# Design review: a nanobody against a DUF6471 protein

A helical arginine sits at the heart of this site, offering both a positive charge and a long stem to pack against. Around it lie more basic side chains and several small or nonpolar ones. The target is a DUF6471 domain-containing protein from Alphaproteobacteria.

Target sequence: MPERTDWEEKAKGILRSEMARHSVTYAQLVEKLAKKGIEDNERNLRNKVSRGKFTAGFLLQCLSALGCTSLQLE

Starting nanobody: QVQLQESGGGLVQAGGSLRLSCAASGSIDSNYAMGWYRQAPGKEREQVAGIYSGDYTFYADSVKGRFTISRDNDTVYLQMNSLKPEDTAVYYCAALNQDSEGEPFEFDYWGQGTQVTVSS

In silico complex, binder last:
Amino acid sequence: MPERTDWEEKAKGILRSEMARHSVTYAQLVEKLAKKGIEDNERNLRNKVSRGKFTAGFLLQCLSALGCTSLQLE
Amino acid sequence: QVQLQESGGGLVQAGGSLRLSCAASGSIDSNYAMGWYRQAPGKEREQVAGIYSGDYTFYADSVKGRFTISRDNDTVYLQMNSLKPEDTAVYYCAALNQDSEGEPFEFDYWGQGTQVTVSS
């Protein structure tokens, strides 16, 4: 079975690019998520983002924690 | 082992354009994020553009609308339009394997840099 679809690649790229835009490390993202009541740890977060198979809900939580207010998909 | 070589830098008048190219050798595949960084004298190195998984692109606010990153197999390009004197810097190509668990802005491979000088 394929490792990731084209859409999963895009989701991974969106999240990693937004982390880069805000200069936020995985450790800092864990802290930001915790402030919103979302518990995770750095290793799980790194694995989840790297694999690109996270849910849309998870993506929205991360983007919100990063302070992202809009995305340009094209 | 990834080796990156930039080209296309030079001297240009304000308002002009340059196109930077970065040729990659070694085991580059589509799983690499590619980016362009720049460093002006006395300033910290900053990422000006990146292209990540799924060809999702990033641009620093200072270059948005003027610079365009693109990629064709093992070559990444930075089209720089409407250049300003403040764009004067050494520009570096960088690569990061996106299957690694590293930070998305801590690039592993770097070129030697190419000088871009924009005269007023």
């Amino acid at each position: 079975m394929p490792e990731r679809t084209d859409w999963e690649e895009k989701a991974k790229g969106i999240l990693r690019s937004e982390m880069a835009r805000h200069s936020v490390t995985y450790a800092q993202l864990v802290e930001k998520l915790a402030k919103k009541g979302i518990e995770d740890n750095e290793r799980n977060l790194r694995n989840k983002v790297s694999r690109g198979k996270f849910t849309a809900g998870f993506l929205l939580q991360c983007l919100s924690a990063l302070g992202c207010t809009s995305l340009q998909l094209e | 082992q990834v080796q990156l070589q930039e080209s296309g830098g030079g001297l240009v008048q304000a308002g002009g354009s340059l196109r930077l190219s970065c040729a990659a050798s070694g085991s580059i595949d589509s799983n690499y994020a590619m980016g362009w960084y720049r460093q002006a004298p006395g300033k910290e190195r900053e990422q000006v553009a990146g292209i990540y998984s799924g060809d999702y692109t990033f641009y620093a606010d200072s270059v948005k609308g003027r610079f365009t990153i693109s990629r064709d197999n093992d070559t990444v390009y930075l089209q720089m339009n409407s250049l300003k004197p403040e764009d004067t810097a050494v520009y570096y190509c960088a690569a990061l394997n996106q299957d690694s668990e590293g930070e998305p802005f801590e690039f592993d491979y770097w070129g030697q840099g190419t000088q871009v000088t924009v005269s007023s």

All structures and outcomes here are computed predictions, untested by experiment. Numbering runs sequentially along each chain, not by an antibody scheme.

The arginine is target R16. The nanobody's CDR2 loop lies along the same helix, from target E9 to R21, while CDR3 crosses R16 and reaches target S23 to Y26 and R46. This design is the first running best.

## Mutant 1: S53T, F58R, D99H

Binder S53 rests against target E9 and K12, F58 against target R21, and D99 forms salt bridges with target R4 and K12. With all three replaced, predicted affinity is lower and the edits are dropped. No reliable pose emerges. Losing an acid and adding an arginine probably suits this basic surface badly.

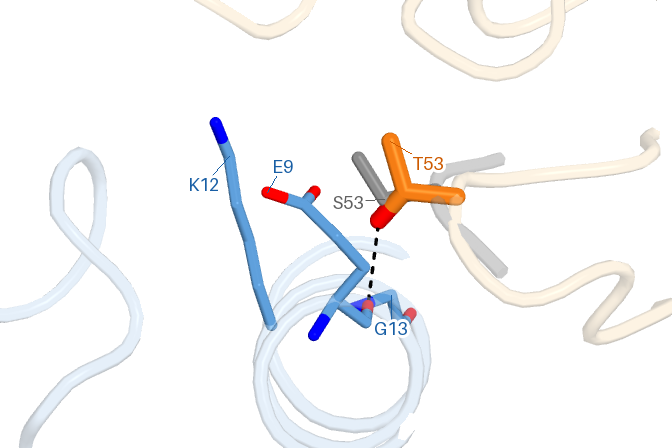
Binder edit S53T beside target E9, K12 and G13, with the old side chain gray, the new one orange and target residues blue. Here and below, any dashes link polar atoms that lie close in one sampled model; some don't hold up in repeat predictions, and the text doesn't count them.

## Mutant 2: G54A

In CDR2, G54 only grazes target E9 and K10. Adding a methyl group leaves predicted affinity about level, and the running best stands. The alanine meets target K10, so there seems to be room for it, without clear benefit.

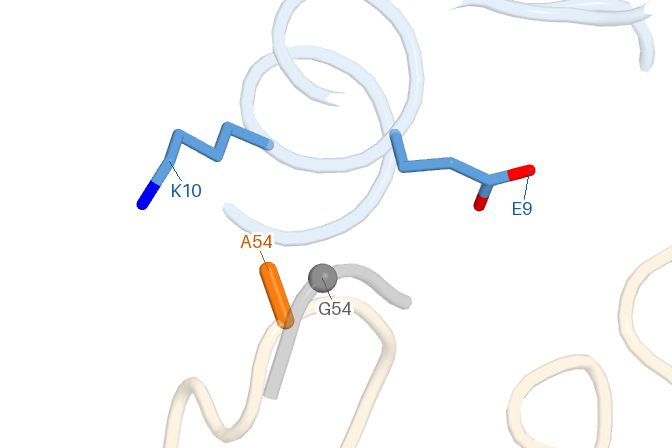
G54A beside target E9 and K10.

## Mutant 3: N31S, F105G, F107Y

F105 in CDR3 covers target A20, S23, V24 and T25. Binder N31 brushes target E9, and binder F107 has no lasting contact. This mutant is a poorer predicted binder and is set aside. Its placement is uncertain, but stripping away the F105 ring is the likeliest cost.

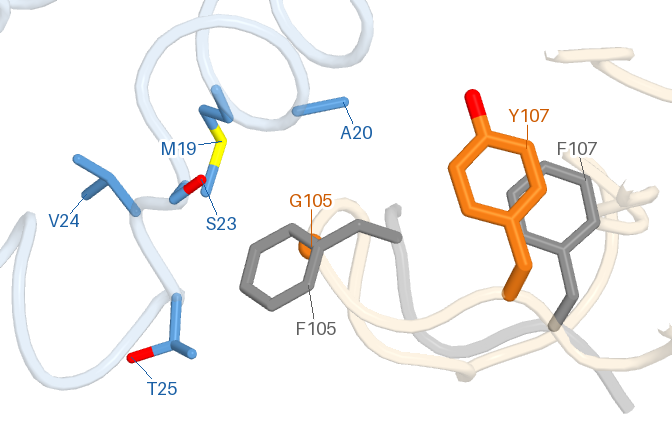
F105G and F107Y, with target A20, S23, V24 and T25.

## Mutant 4: D29S, G102P

D29 in CDR1 makes no regular contact, while G102 in CDR3 has a backbone hydrogen bond with target R16. The modelled interaction gets weaker, so neither edit stays. No dependable pose is found. Proline restricts the backbone and may distort the loop at that bond.

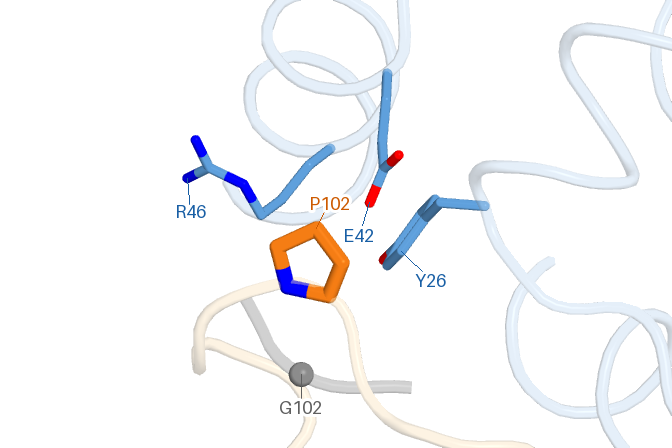
G102P with target Y26, E42 and R46.

## Mutant 5: Y52K, T57S, E103S

Binder Y52 lies over target G13 and S17, and T57 skims target S17 and R21. Binder E103 pairs with target R46 and hydrogen-bonds to the target Y26 backbone. The combination is predicted to destabilize the complex and is discarded. The geometry is unresolved, though losing both a ring and a salt bridge could explain the result.

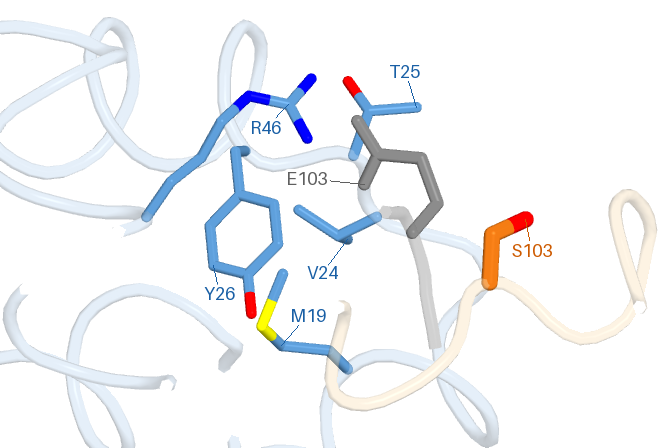
E103S, laid onto the earlier design's pose, with target T25, Y26 and R46.

## Mutant 6: N31K, Y56F

N31 in CDR1 is at the fringe near target E9, and Y56 in CDR2 covers target G13, I14 and S17. Predicted affinity is essentially unchanged, and the starting design remains the running best. Binder K31 finds no stable partner, while F56 trades target S17 for K10 and L73. The tyrosine hydroxyl appears dispensable.

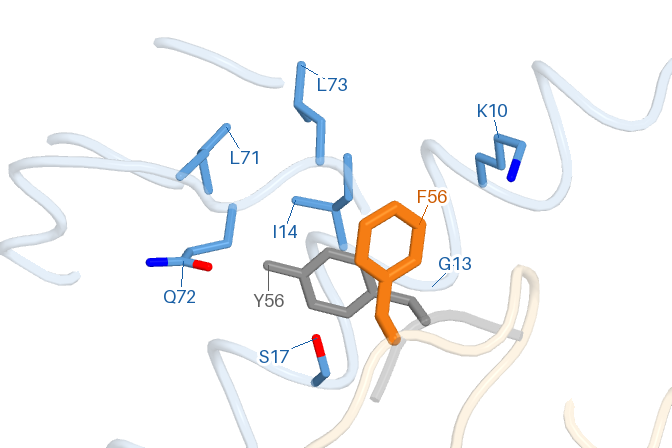
Y56F among target K10, G13, I14, S17 and L73.

## Mutant 7: F105P

This edit alone replaces the binder ring that spans target A20 and S23 to T25. The result is a poorer predicted binder, which is not kept. No convincing pose forms. Proline may be too short to cover the patch, or too rigid for the loop.

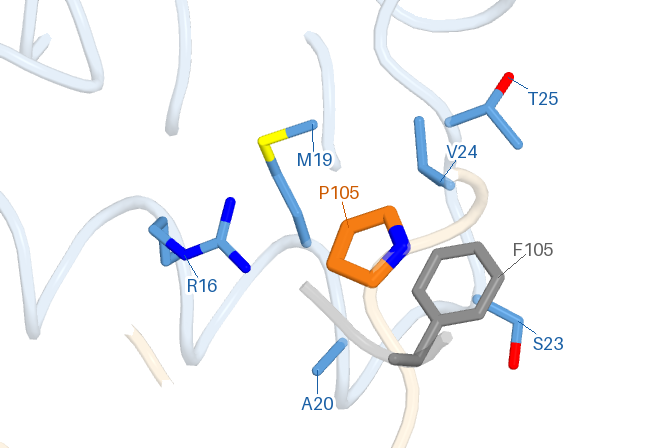
F105P facing target A20, S23, V24 and T25.

## Mutant 8: Q98D

Q98 in CDR3 makes a backbone hydrogen bond with target K12. With aspartate, predicted affinity is higher, and this becomes the running best. Binder D98 keeps that bond and adds packing and a salt bridge with target R16, the probable source of the gain. Elsewhere, binder E101 gains a hydrogen bond to target N47 and P104 reaches target A20, while S53 leaves target E9.

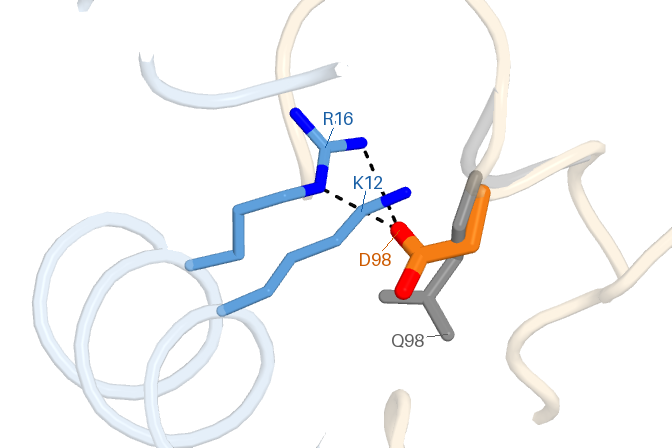
Q98D beside target K12 and R16.

## Mutant 9: S53K

Binder S53 now sits against target K12. Lysine here makes the modelled interaction much weaker, so serine stays. There is no trustworthy pose to inspect, but a long cation beside target K12 plausibly brings both crowding and repulsion.

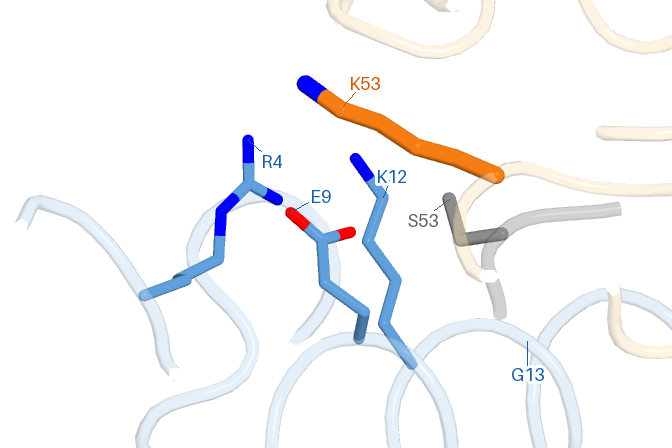
S53K with target R4, E9, K12 and G13.

## Mutant 10: Y59Q, D98E, E103D

Binder Y59 only skims target R21 by now, and D98 pairs with target R16. Binder E103 pairs with target R46 but lies near the like-charged target E42. Together the edits are predicted to stabilize the complex, and all three are carried forward.

Binder E98 keeps its salt bridge and adds packing on target K12. The shorter D103 retains its bonds to target R46 and Y26 while escaping E42. Either change could explain the gain, which comes although binder D99 loses its bridge to target K12. Binder Q59 remains marginal.

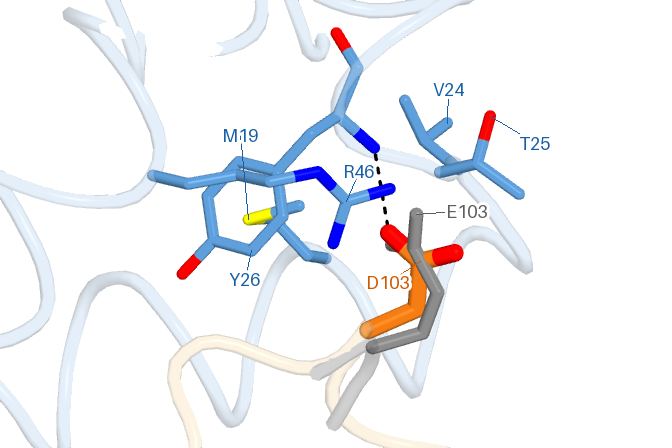
E103D beside target T25, Y26 and R46.

## Mutant 11: Y56M, G102A

Binder Y56 contacts target K10, G13, I14 and S17, and G102 has its backbone bond with target R16. This mutant is a better predicted binder and takes over as the running best. Binder M56 exchanges target S17 for L73, and A102 preserves the bond, though Y52 withdraws from target G13 and R16. Flexible methionine may suit the nonpolar patch at target I14 and L73, but neither edit is tested alone.

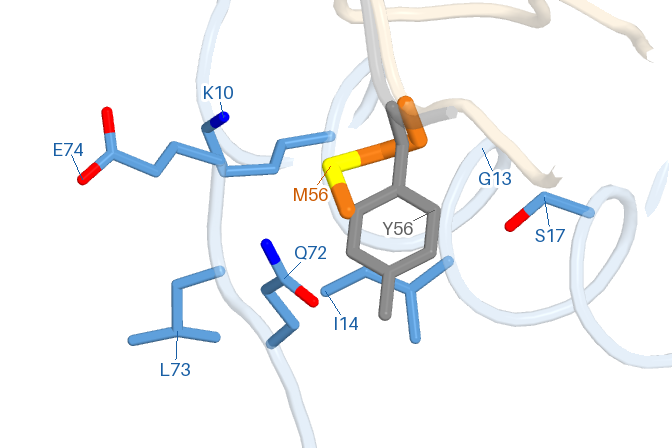
Y56M among target K10, G13, I14 and L73.

## Mutant 12: M56Y, D103E, F107Y

Binder M56 reaches target L73, D103 pairs with target R46, and F107 stays off the interface. Predicted affinity is lower after these edits, and the running best holds. Binder Y56 gains a hydrogen bond to target E18 but loses L73, E103 again approaches target E42, and E98 loses its packing. This supports the inference that methionine, the shorter acid or both are useful.

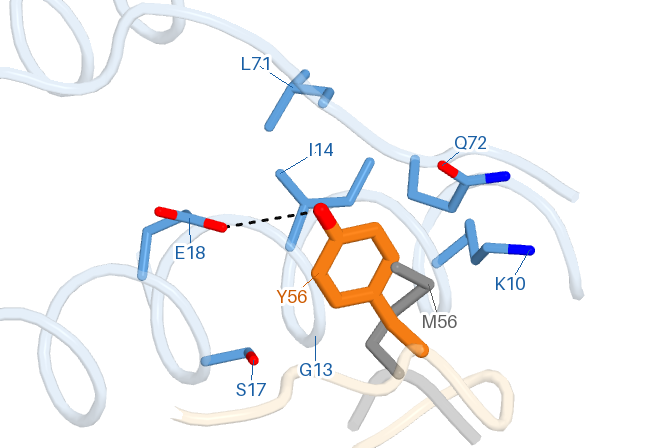
M56Y among target K10, I14, S17 and E18.

## Mutant 13: Y52S, E98I, D103K

Binder Y52 rests on target S17 and A20, while E98 and D103 pair with target R16 and R46 respectively. The edits are predicted to destabilize the complex severely and are rejected. No clear pose remains. Removing both acids and placing a lysine near target R46 probably undoes the charge match.

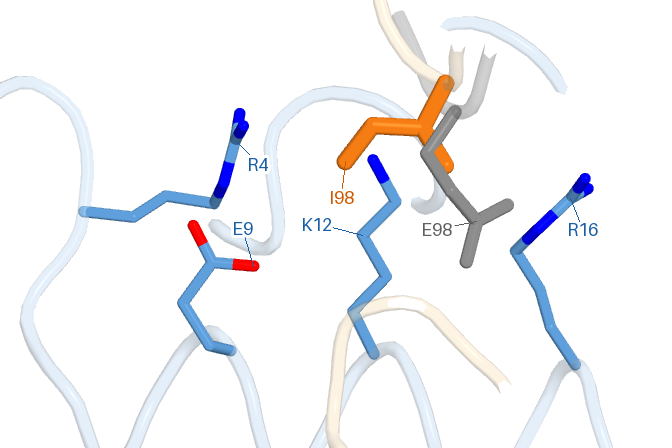
E98I, laid onto the earlier design's pose, with target K12 and R16.

## Mutant 14: G54I, F58Y

Binder G54 lightly touches target E9 and K10, and F58 lies on target A20 and R21. The pair yields a far poorer predicted binder and is dropped. Binder Y58 keeps the same partners and I54 merely grazes target D6, while S53 loses target K12 and M56 loses target K10. The branched isoleucine may push CDR2 away, though the added hydroxyl could also matter.

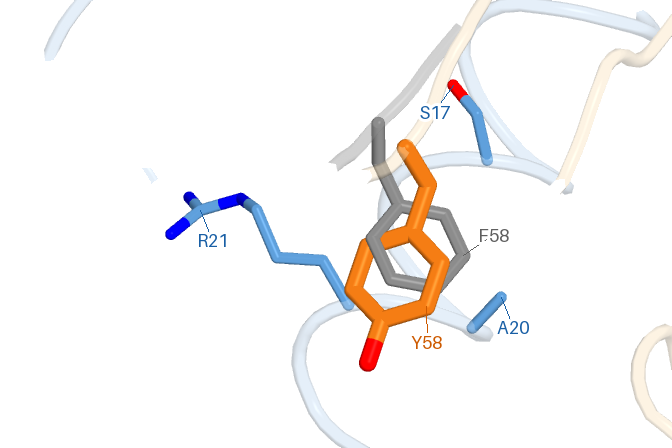
F58Y beside target S17, A20 and R21.

## Mutant 15: E98W

Binder E98 packs against target K12 and R16 and forms a salt bridge with the latter. With tryptophan, predicted affinity is far lower, so glutamate is retained. The mutant cannot be placed reliably. A bulky neutral ring forfeits the charge pair and may not fit.

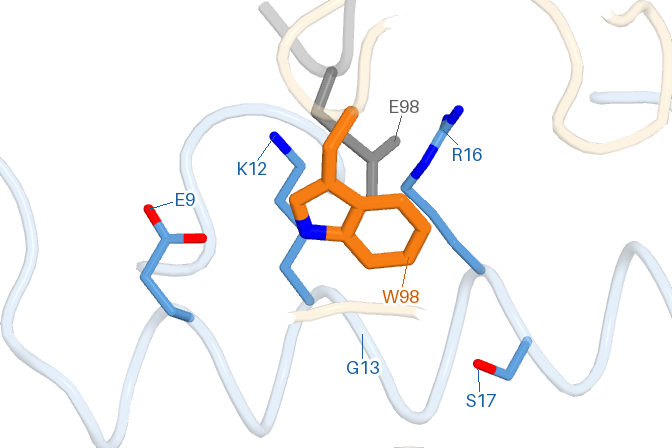
E98W with target K12, G13 and R16.

## Mutant 16: G54A, E101D, A102I

Binder E101 lies along target R46, N47 and S50, hydrogen-bonding to N47. Binder A102 bonds to target R16 through the backbone, and G54 skirts target E9 and K10. The modelled interaction gets weaker, and nothing is adopted.

Binder A54 now packs against both of those neighbours and I102 keeps the backbone bond, but D101 holds only target R46. Aspartate seems too short to reach target N47, although the bulk of isoleucine may contribute.

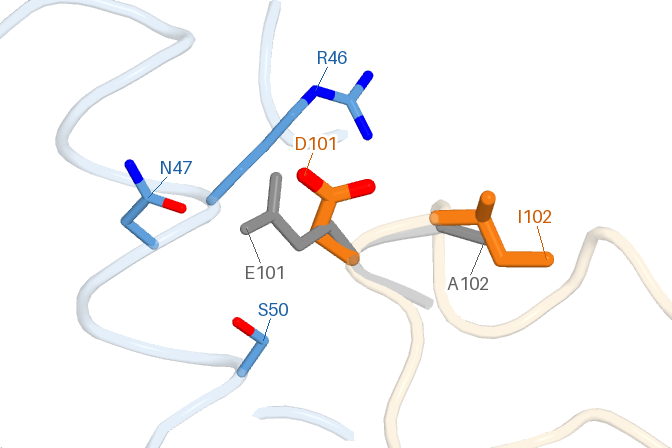
E101D and A102I with target R46, N47 and S50.

## Mutant 17: Y52F, F58Y, L96S

Binder Y52 and F58 together cover target S17, A20 and R21, while L96 just reaches target R16. Predicted affinity is much lower, leaving the running best in place. Both rings keep their partners, binder S96 loses touch, and S53 gains a hydrogen bond to target E9. These contacts do not explain the drop. F58Y is suspect because it also appears in mutant 14.

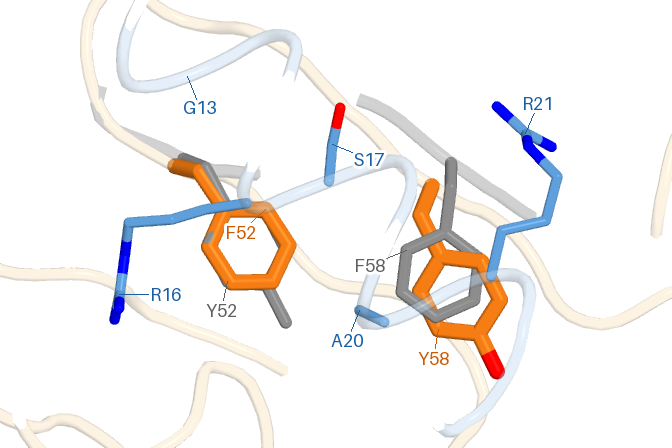
Y52F and F58Y with target S17, A20 and R21.

## Mutant 18: G54A, T57G, F105M

Binder G54 brushes target E9 and K10, T57 grazes target S17, and F105 covers target S23 to T25. The modelled interaction gets stronger, making this the running best.

Binder A54 settles against target E9 and K10, G57 stays peripheral, and M105 keeps target S23 and V24. Binder S100 gains a backbone hydrogen bond with target S50. Since G54A alone is neutral in the starting design, the gain may come from the other edits or from the combination.

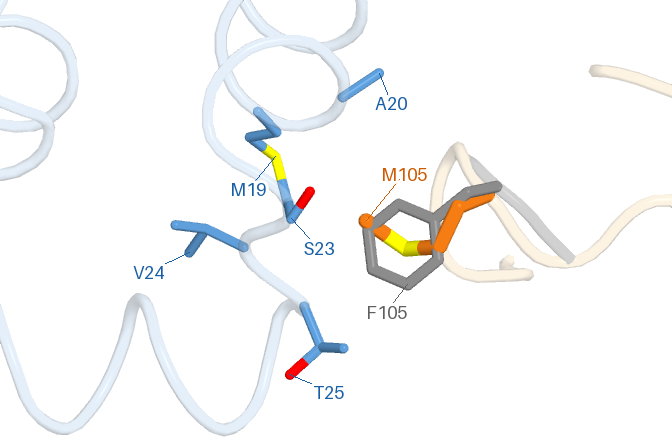
F105M facing target S23, V24 and T25.

## Mutant 19: E98D, E101W

Binder E98 engages target K12 and R16, and E101 engages target R46 and N47. The mutant is a poorer predicted binder and is not carried forward. Binder D98 keeps the salt bridge but stops packing on target K12. Binder W101 touches target N47, yet loses the hydrogen bond to it and the packing on R46. Either set of losses could be responsible.

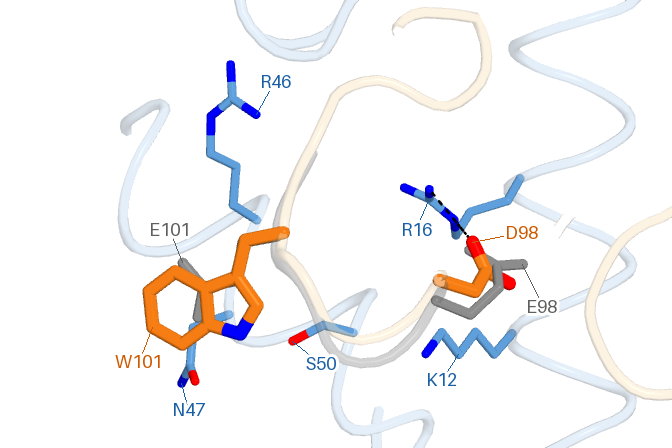
E101W and E98D with target K12, R16, R46 and N47.

## The overall best design

Mutant 18 is the overall best, a far better predicted binder than the start, with a confidently modelled interface. It carries G54A, Y56M, T57G, Y59Q, Q98E, G102A, E103D and F105M.

Final sequence: QVQLQESGGGLVQAGGSLRLSCAASGSIDSNYAMGWYRQAPGKEREQVAGIYSADMGFQADSVKGRFTISRDNDTVYLQMNSLKPEDTAVYYCAALNEDSEADPMEFDYWGQGTQVTVSS

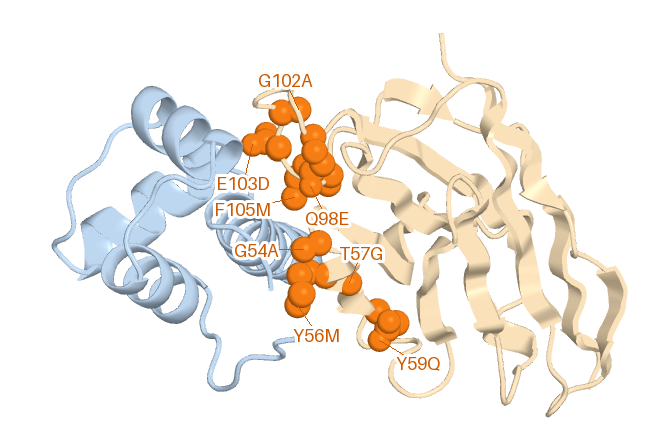
The final complex, with the target pale blue, the binder pale orange and side chains that differ from the start as orange spheres.

## What this target wants

The predictions favor an acidic CDR3 with side chains of well-matched length. The clearest evidence is for an acid at binder position 98, paired with target R16. Combined edits suggest glutamate there, glutamate at 101 to reach target N47, and aspartate at 103 to meet target R46 while avoiding E42.

Around these charges, the models favor mostly nonpolar packing: binder M56 against target I14 and L73, Y52 and F58 along the helix, P104 on target R16 and M19, and methionine or phenylalanine at 105 against target S23 and V24. Small residues appear to suit binder positions 53, 54 and 102.

Single edits argue against lysine at binder position 53, tryptophan at 98 and proline at 105. Less directly, the predictions discourage new positive charges facing the site, bulky or rigid residues at 54 and 102, and tyrosine at 58.